Scientist: How does a small protein grip a site that combines a strand edge, oily helical side chains and scattered charges? The target is a VRR-NUC domain-containing protein, and the binder is a 90-residue minibinder.

Target sequence: MILIGLSDGPYPFGAIELKRQGKSQSSPVSKEQKDFLKRVRGRGGFAAVAYGNEQFKLAWLDMLGIEHE

Starting binder: MIDLREERLREAGFKVERRDDGSLLVSAARGFSFEVRVEDDSIVVLLYPPGQRPQAVIRVDESDGGEEAVDDAVDAIKEANRLTRAALAQ

The two are predicted to dock like this:
Amino acid sequence: MILIGLSDGPYPFGAIELKRQGKSQSSPVSKEQKDFLKRVRGRGGFAAVAYGNEQFKLAWLDMLGIEHE
Amino acid sequence: MIDLREERLREAGFKVERRDDGSLLVSAARGFSFEVRVEDDSIVVLLYPPGQRPQAVIRVDESDGGEEAVDDAVDAIKEANRLTRAALAQ
């Protein structure tokens, strides 16, 4: 299946806050970040915070609606 | 003077064009592209699906545009491109 854009998946748009792996305590999600992500979700978009590349990969796949193992 | 972001993206195999406003346009698979900007003390990456306006943003907000933030942003672009390319393959 060819996916041409985000509109062909479950979300028409998305936002991912990328943080360094192992920094969840020293770089917590701020109130401002939480509010922004909530607004993105409220408009039908995908929103996530990802700590490190593995979490980013999973967030990216979820945003595109791609099942991952 | 070589921009570290530009250098690292080219080392990763991407075709990169520097725009007049200092942002970088990164060509990706299947007509997708990324636009890389520095805003305040964050690197902001916008995803452009083919022939469309930006539909996703990745923000690397742990850095002030230093070497670590560049590496994180480049790694994210590499992974996003790889995953999107794999999803578009048969």

Colleague: The starting binder lays its fifth strand alongside the target's G14 to L18, and its second helix against the target's F56, K57 and W60. All the structures and binding effects here are computed, not measured.

Scientist: The binder's D64 lies in a loop with no lasting target contact. Does D64G hurt binding?

Colleague: No, predicted binding is essentially unchanged. Glycine makes no lasting contact either, so there is probably little to lose. The starting design remains the current lead.

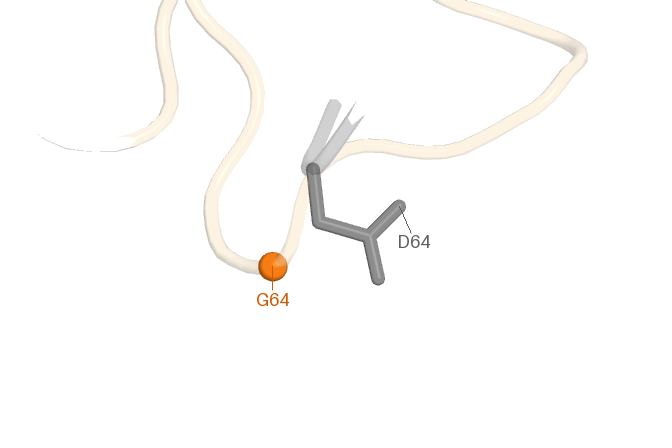
D64G, with no target residue near enough to draw; close-ups show old side chains in gray, new ones in orange and target residues in blue. Throughout, dashed lines are the polar contacts of just the one model drawn; some don't hold up in repeat predictions, and the text doesn't count them.

Scientist: The binder's E68, in the second helix, rests against the target's R20 and shares a backbone hydrogen bond with it. True or false: E68A strengthens binding.

Colleague: False; modelled binding is about the same. Alanine only grazes R20, and the salt bridge from the binder's R59 to the target's E17 also disappears. Neither interaction seems essential, and the lead stays.

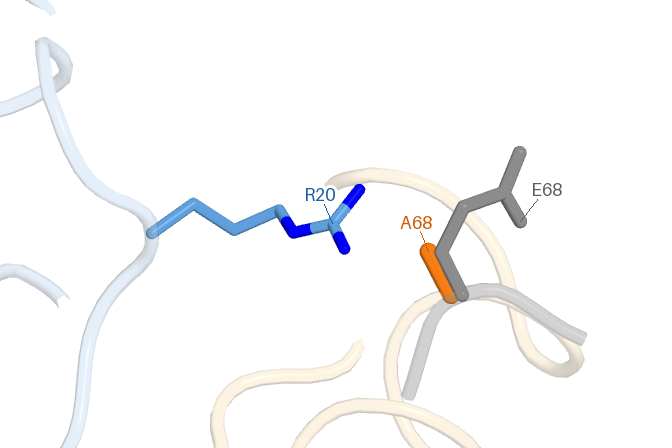
E68A beside the target's R20.

Scientist: On the fifth strand, the binder's D61 forms a salt bridge with the target's K19 and a hydrogen bond with Q33, but sits near the like-charged E17. The binder's helical A80 touches the target's F56 and W60, with a backbone hydrogen bond to the latter. Characterise the effect of D61F with A80S.

Colleague: Unfavourable: predicted binding suffers, and the pair is dropped. The complex is too uncertain to assign new contacts. Phenylalanine may suit that polar patch poorly, but this variant cannot separate the two mutations.

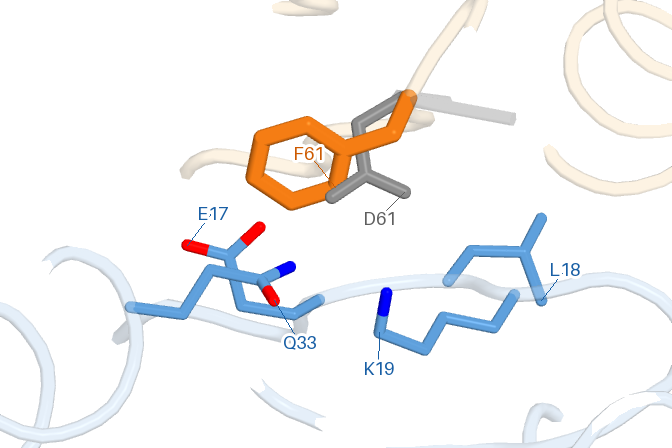
D61F with the target's E17, L18, K19 and Q33.

Scientist: Take the same aspartate, among the target's E17, K19 and Q33. Is D61Q alone harmful or helpful?

Colleague: Neither; it is predicted to be roughly neutral, so D61 stays. Glutamine keeps the hydrogen bond to Q33 while shedding both the attraction to K19 and the repulsion from E17. Those changes may cancel.

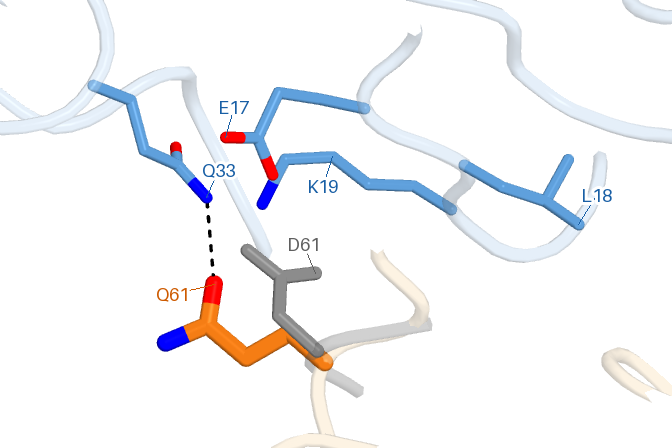
D61Q with the target's E17, L18, K19 and Q33.

Scientist: Now A80S, at the position facing the target's F56 and W60, comes with Q90N at the binder's tail, which has no stable target contact. Does this pair hurt binding?

Colleague: No, computed binding hardly moves, and the lead is unchanged. Serine still touches both rings, though the backbone hydrogen bond goes, and N90 stays free. Serine appears small enough to fit, which points toward D61F as the likelier cause of the earlier loss.

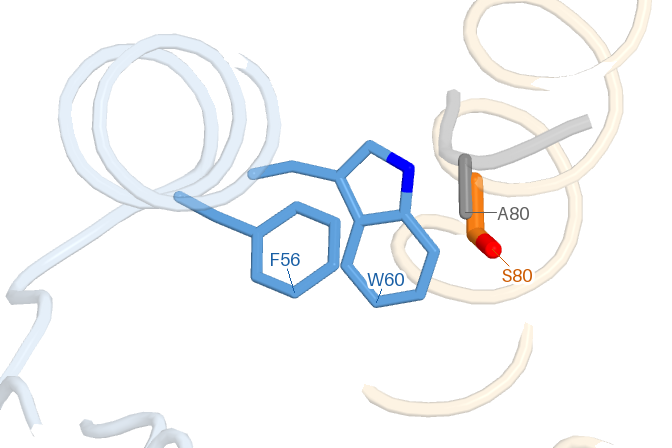
A80S against the target's F56 and W60.

Scientist: The binder's R59 pairs its backbone with the target's I16 and L18 and makes a salt bridge to E17. The binder's helical D72 makes another to the target's R20. True or false: R59L with D72N strengthens binding.

Colleague: False; the prediction is essentially unchanged, and neither is kept. L59 only brushes I16 and L18, and N72 only brushes L18 and R20. The binder's E68 gains a salt bridge to R20, which may partly compensate, though the contacts don't fully explain such tolerance.

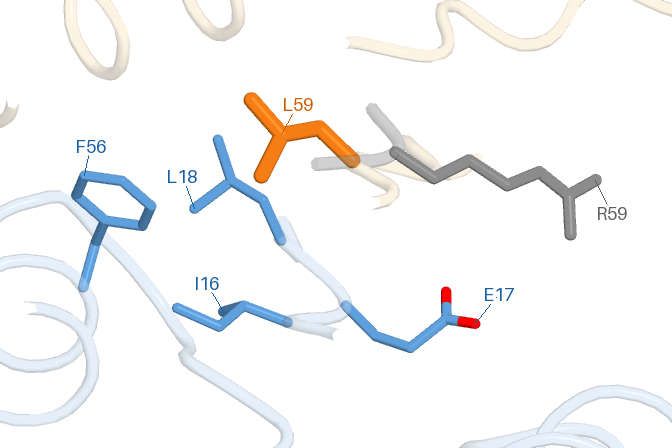
R59L with the target's I16, E17, L18 and F56.

Scientist: In the binder's helix, A76 touches the target's F56, and A80 touches F56 and W60. Characterise the effect of A76I with A80L.

Colleague: Strongly unfavourable: predicted binding is far weaker, so both alanines stay. No reliable arrangement of the complex emerges. The larger side chains plausibly hold the helix away from the rings, though either or both could be responsible.

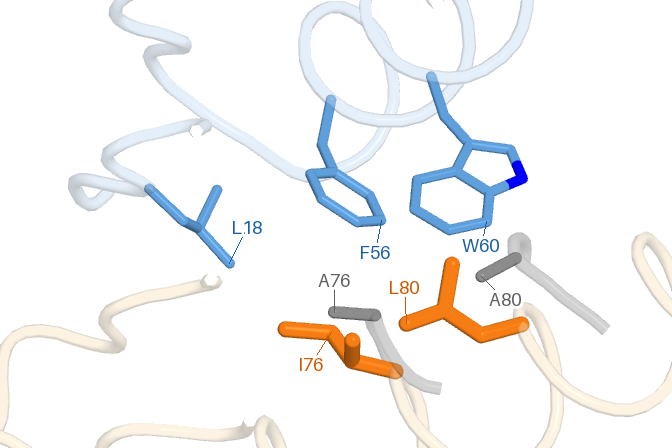
A80L and A76I with the target's L18, F56 and W60.

Scientist: The binder's E79, on the same helix, lies against the target's F56 and K57. Is E79A harmful or helpful?

Colleague: Helpful, by the prediction, and this variant becomes the current lead. Alanine touches the same residues, so the contacts alone don't explain the gain. The glutamate had no salt bridge to K57, and removing it may avoid partly burying a charge beside F56. Alanine also favours helices.

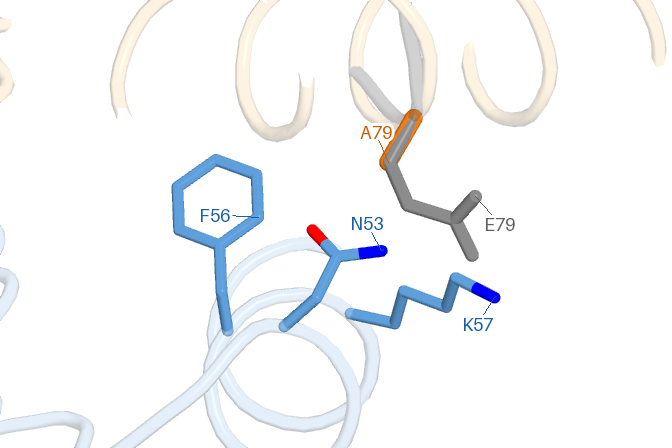
E79A with the target's N53, F56 and K57.

Scientist: The binder's A56, in the fifth strand, touches the target's M63. Does A56P hurt binding?

Colleague: Yes, modelled binding is far weaker, and A56 stays. Proline only grazes the target's G14 and A15. The binder's Q55 loses its backbone pairing with the target's G14 and its contact with L6, turning to P12 and F13. The binder's L47 loses the target's W60, which V57 of the binder now touches. Proline lacks a backbone NH and restricts the chain, so it probably distorts the strand.

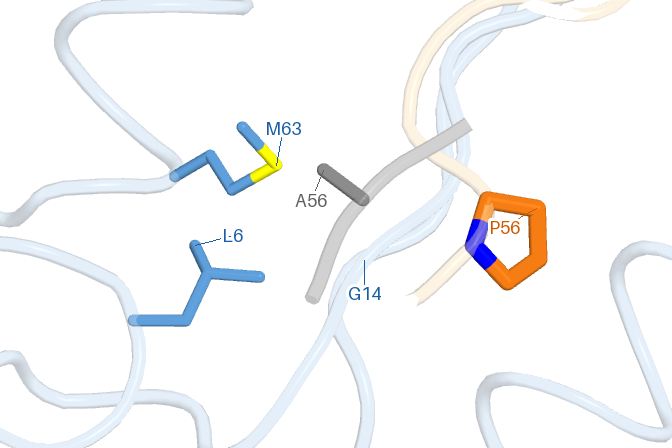
A56P with the target's L6, G14 and M63.

Scientist: Return to the binder's R59, with its backbone bonds to the target's I16 and L18 and its salt bridge to E17. True or false: R59Q strengthens binding.

Colleague: False; expected binding is about the same, and arginine stays. Glutamine keeps the backbone bonds and still touches E17, while the binder's Q55 regains a hydrogen bond to the backbone of the target's L6. As with leucine, the positive charge looks dispensable.

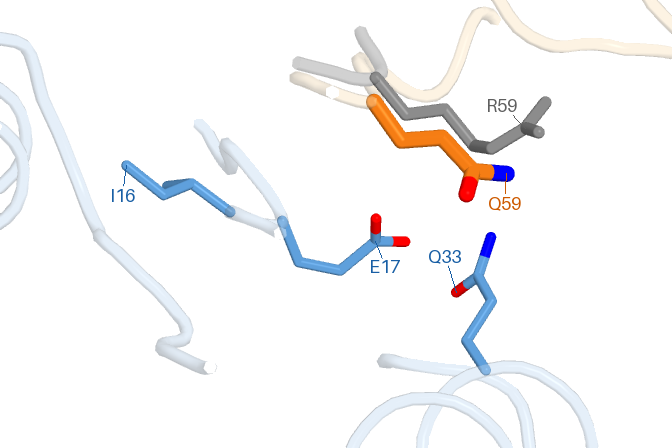
R59Q with the target's I16, E17 and Q33.

Scientist: The binder's F34, in the third strand, has no regular target contact, while A80 meets the target's F56 and W60. Characterise the effect of F34M with A80I.

Colleague: Unfavourable: computed binding weakens, and the pair is discarded. M34 stays off the target and I80 touches both rings, but the binder's T84 loses its hydrogen bond to W60. Crowding by isoleucine would fit the other variants at 80, although F34M might also disturb the binder's own fold.

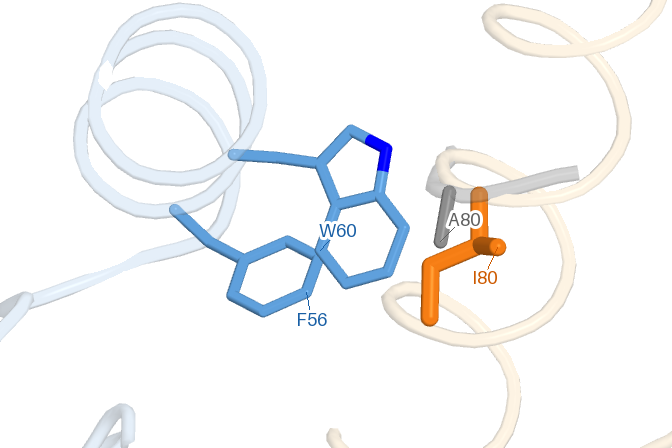
A80I against the target's F56 and W60.

Scientist: What about A76L alone, where the binder's alanine touches the target's F56? Is it harmful or helpful?

Colleague: Harmful, in the prediction, so A76 stays. Leucine reaches the target's L18 as well as F56, and the binder's I58 and D61 gain contacts with the target's I16 and K19, respectively. More contact need not mean a better fit: the extra bulk probably strains the way the helix sits.

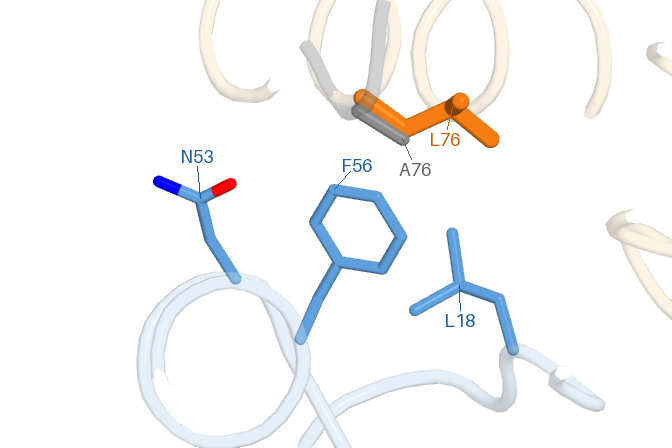
A76L with the target's L18, N53 and F56.

Scientist: Back to the binder's A56, beside the target's M63. Does A56T hurt binding?

Colleague: No, predicted binding is essentially unchanged, and the lead stands. Threonine keeps M63 and also reaches the target's G14 and W60. It suits strands and retains the backbone NH, which suggests that proline's trouble comes from backbone geometry more than size.

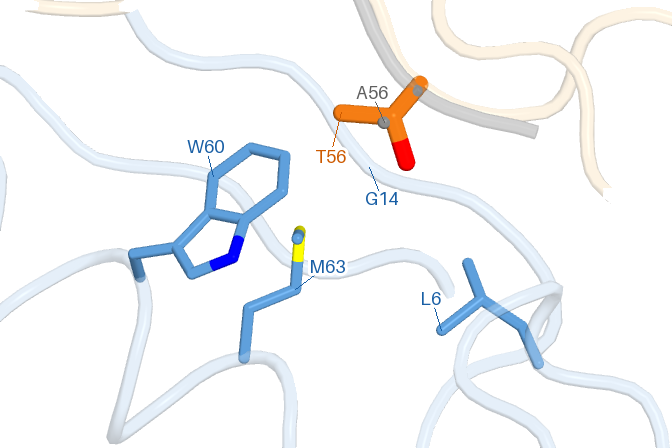
A56T with the target's L6, G14, W60 and M63.

Scientist: Near the end of the binder's helix, L88 touches the target's L3. True or false: L88A strengthens binding.

Colleague: False; the modelled effect is negligible, and leucine stays. Alanine only skims the target's M1, I2 and L3, while the hydrogen bond from the binder's Q55 to the target's L6 backbone reappears. This peripheral contact seems to contribute little.

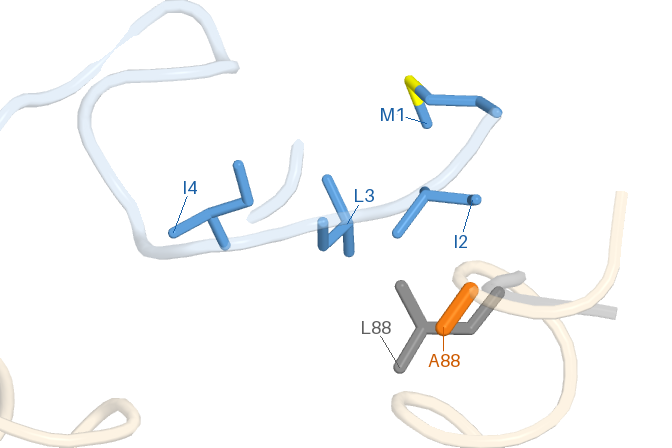
L88A with the target's M1, I2, L3 and I4.

Scientist: The binder's Q55, in the fifth strand, touches the target's L6 and pairs its backbone with G14. Characterise the effect of Q55V.

Colleague: Favourable: predicted binding improves, and Q55V joins E79A in the current lead. Valine keeps the backbone bond to G14 but gives up L6, so no new contact explains the gain. Its branched side chain favours an extended backbone and may steady the strand for pairing.

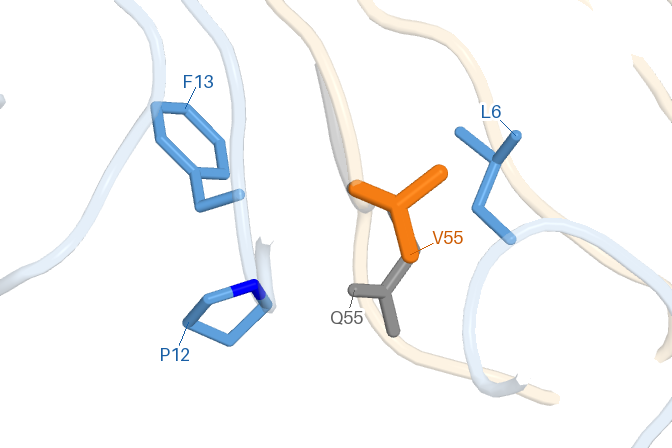
Q55V with the target's L6, P12 and F13.

Scientist: The binder's E62 is in the loop after that strand, and its G66 begins the second helix. Neither has a persistent target contact. Is E62M with G66P harmful or helpful?

Colleague: Helpful, according to the prediction, and both enter the current lead. Neither new residue settles against the target. However, the binder's I58 now touches the target's L18, its R59 reaches the target's F36, and its S63 hydrogen-bonds to the target's S27. The binder's D72 lies less closely against the target's R20. Proline often suits the start of a helix, so the pair may organise this turn, but neither mutation can take the credit alone.

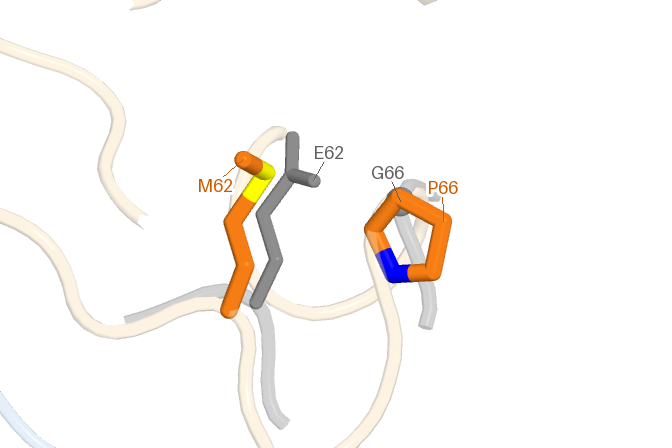
E62M and G66P, with no target residue near enough to draw.

Scientist: The binder's K15 sits in a loop without any lasting target contact. Does K15R hurt binding?

Colleague: No, expected binding is essentially unchanged, and lysine stays. Arginine keeps the charge and likewise makes no lasting contact, so the interface probably has little to respond to.

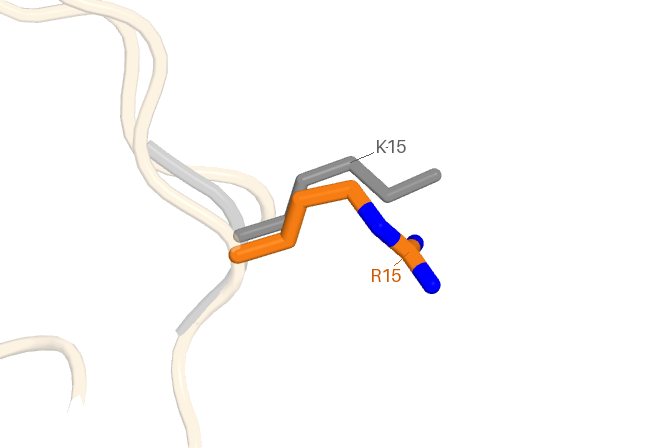
K15R, with no target residue near enough to draw.

Scientist: Which design is best overall?

Colleague: The one carrying Q55V, E62M, G66P and E79A. It is predicted to bind far better than the start, with a confidently modelled interface.

Final binder: MIDLREERLREAGFKVERRDDGSLLVSAARGFSFEVRVEDDSIVVLLYPPGQRPVAVIRVDMSDGPEEAVDDAVDAIKAANRLTRAALAQ

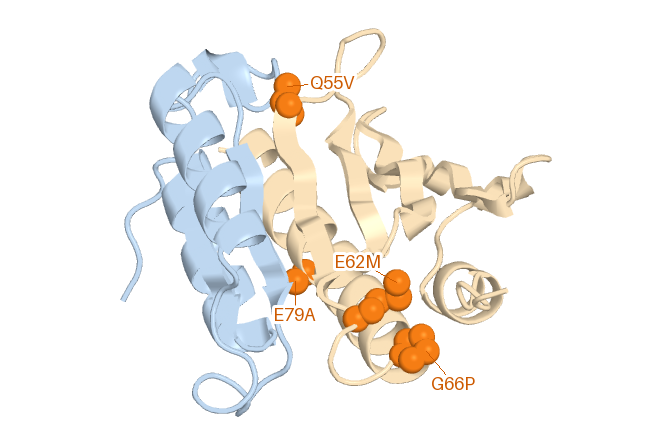
The whole final complex, with the target in pale blue, the binder in pale orange and side chains that differ from the start as orange spheres.

Scientist: So what does this target want from a binder?

Colleague: The predictions favour a regular strand, from binder position 55 to 61, whose backbone pairs with the target's G14, I16 and L18. Valine suits 55, alanine or threonine fits 56, and the hydrophobic V57, I58 and V60 supply side-chain contact. Aspartate or glutamine serves at 61, and the individual salt bridges tested seem dispensable.

They also favour a helix lying close against the target's F56 and W60, with alanine at binder positions 76 and 79, and alanine or serine at 80. The binder's L47 and L83 give W60 hydrophobic cover, and T84 hydrogen-bonds to it. Methionine at 62 together with proline at 66 is favoured around the turn between strand and helix. The things to avoid, on these predictions, are proline at 56, glutamate at 79, bulk at 76, and probably also bulk at 80 and phenylalanine at 61.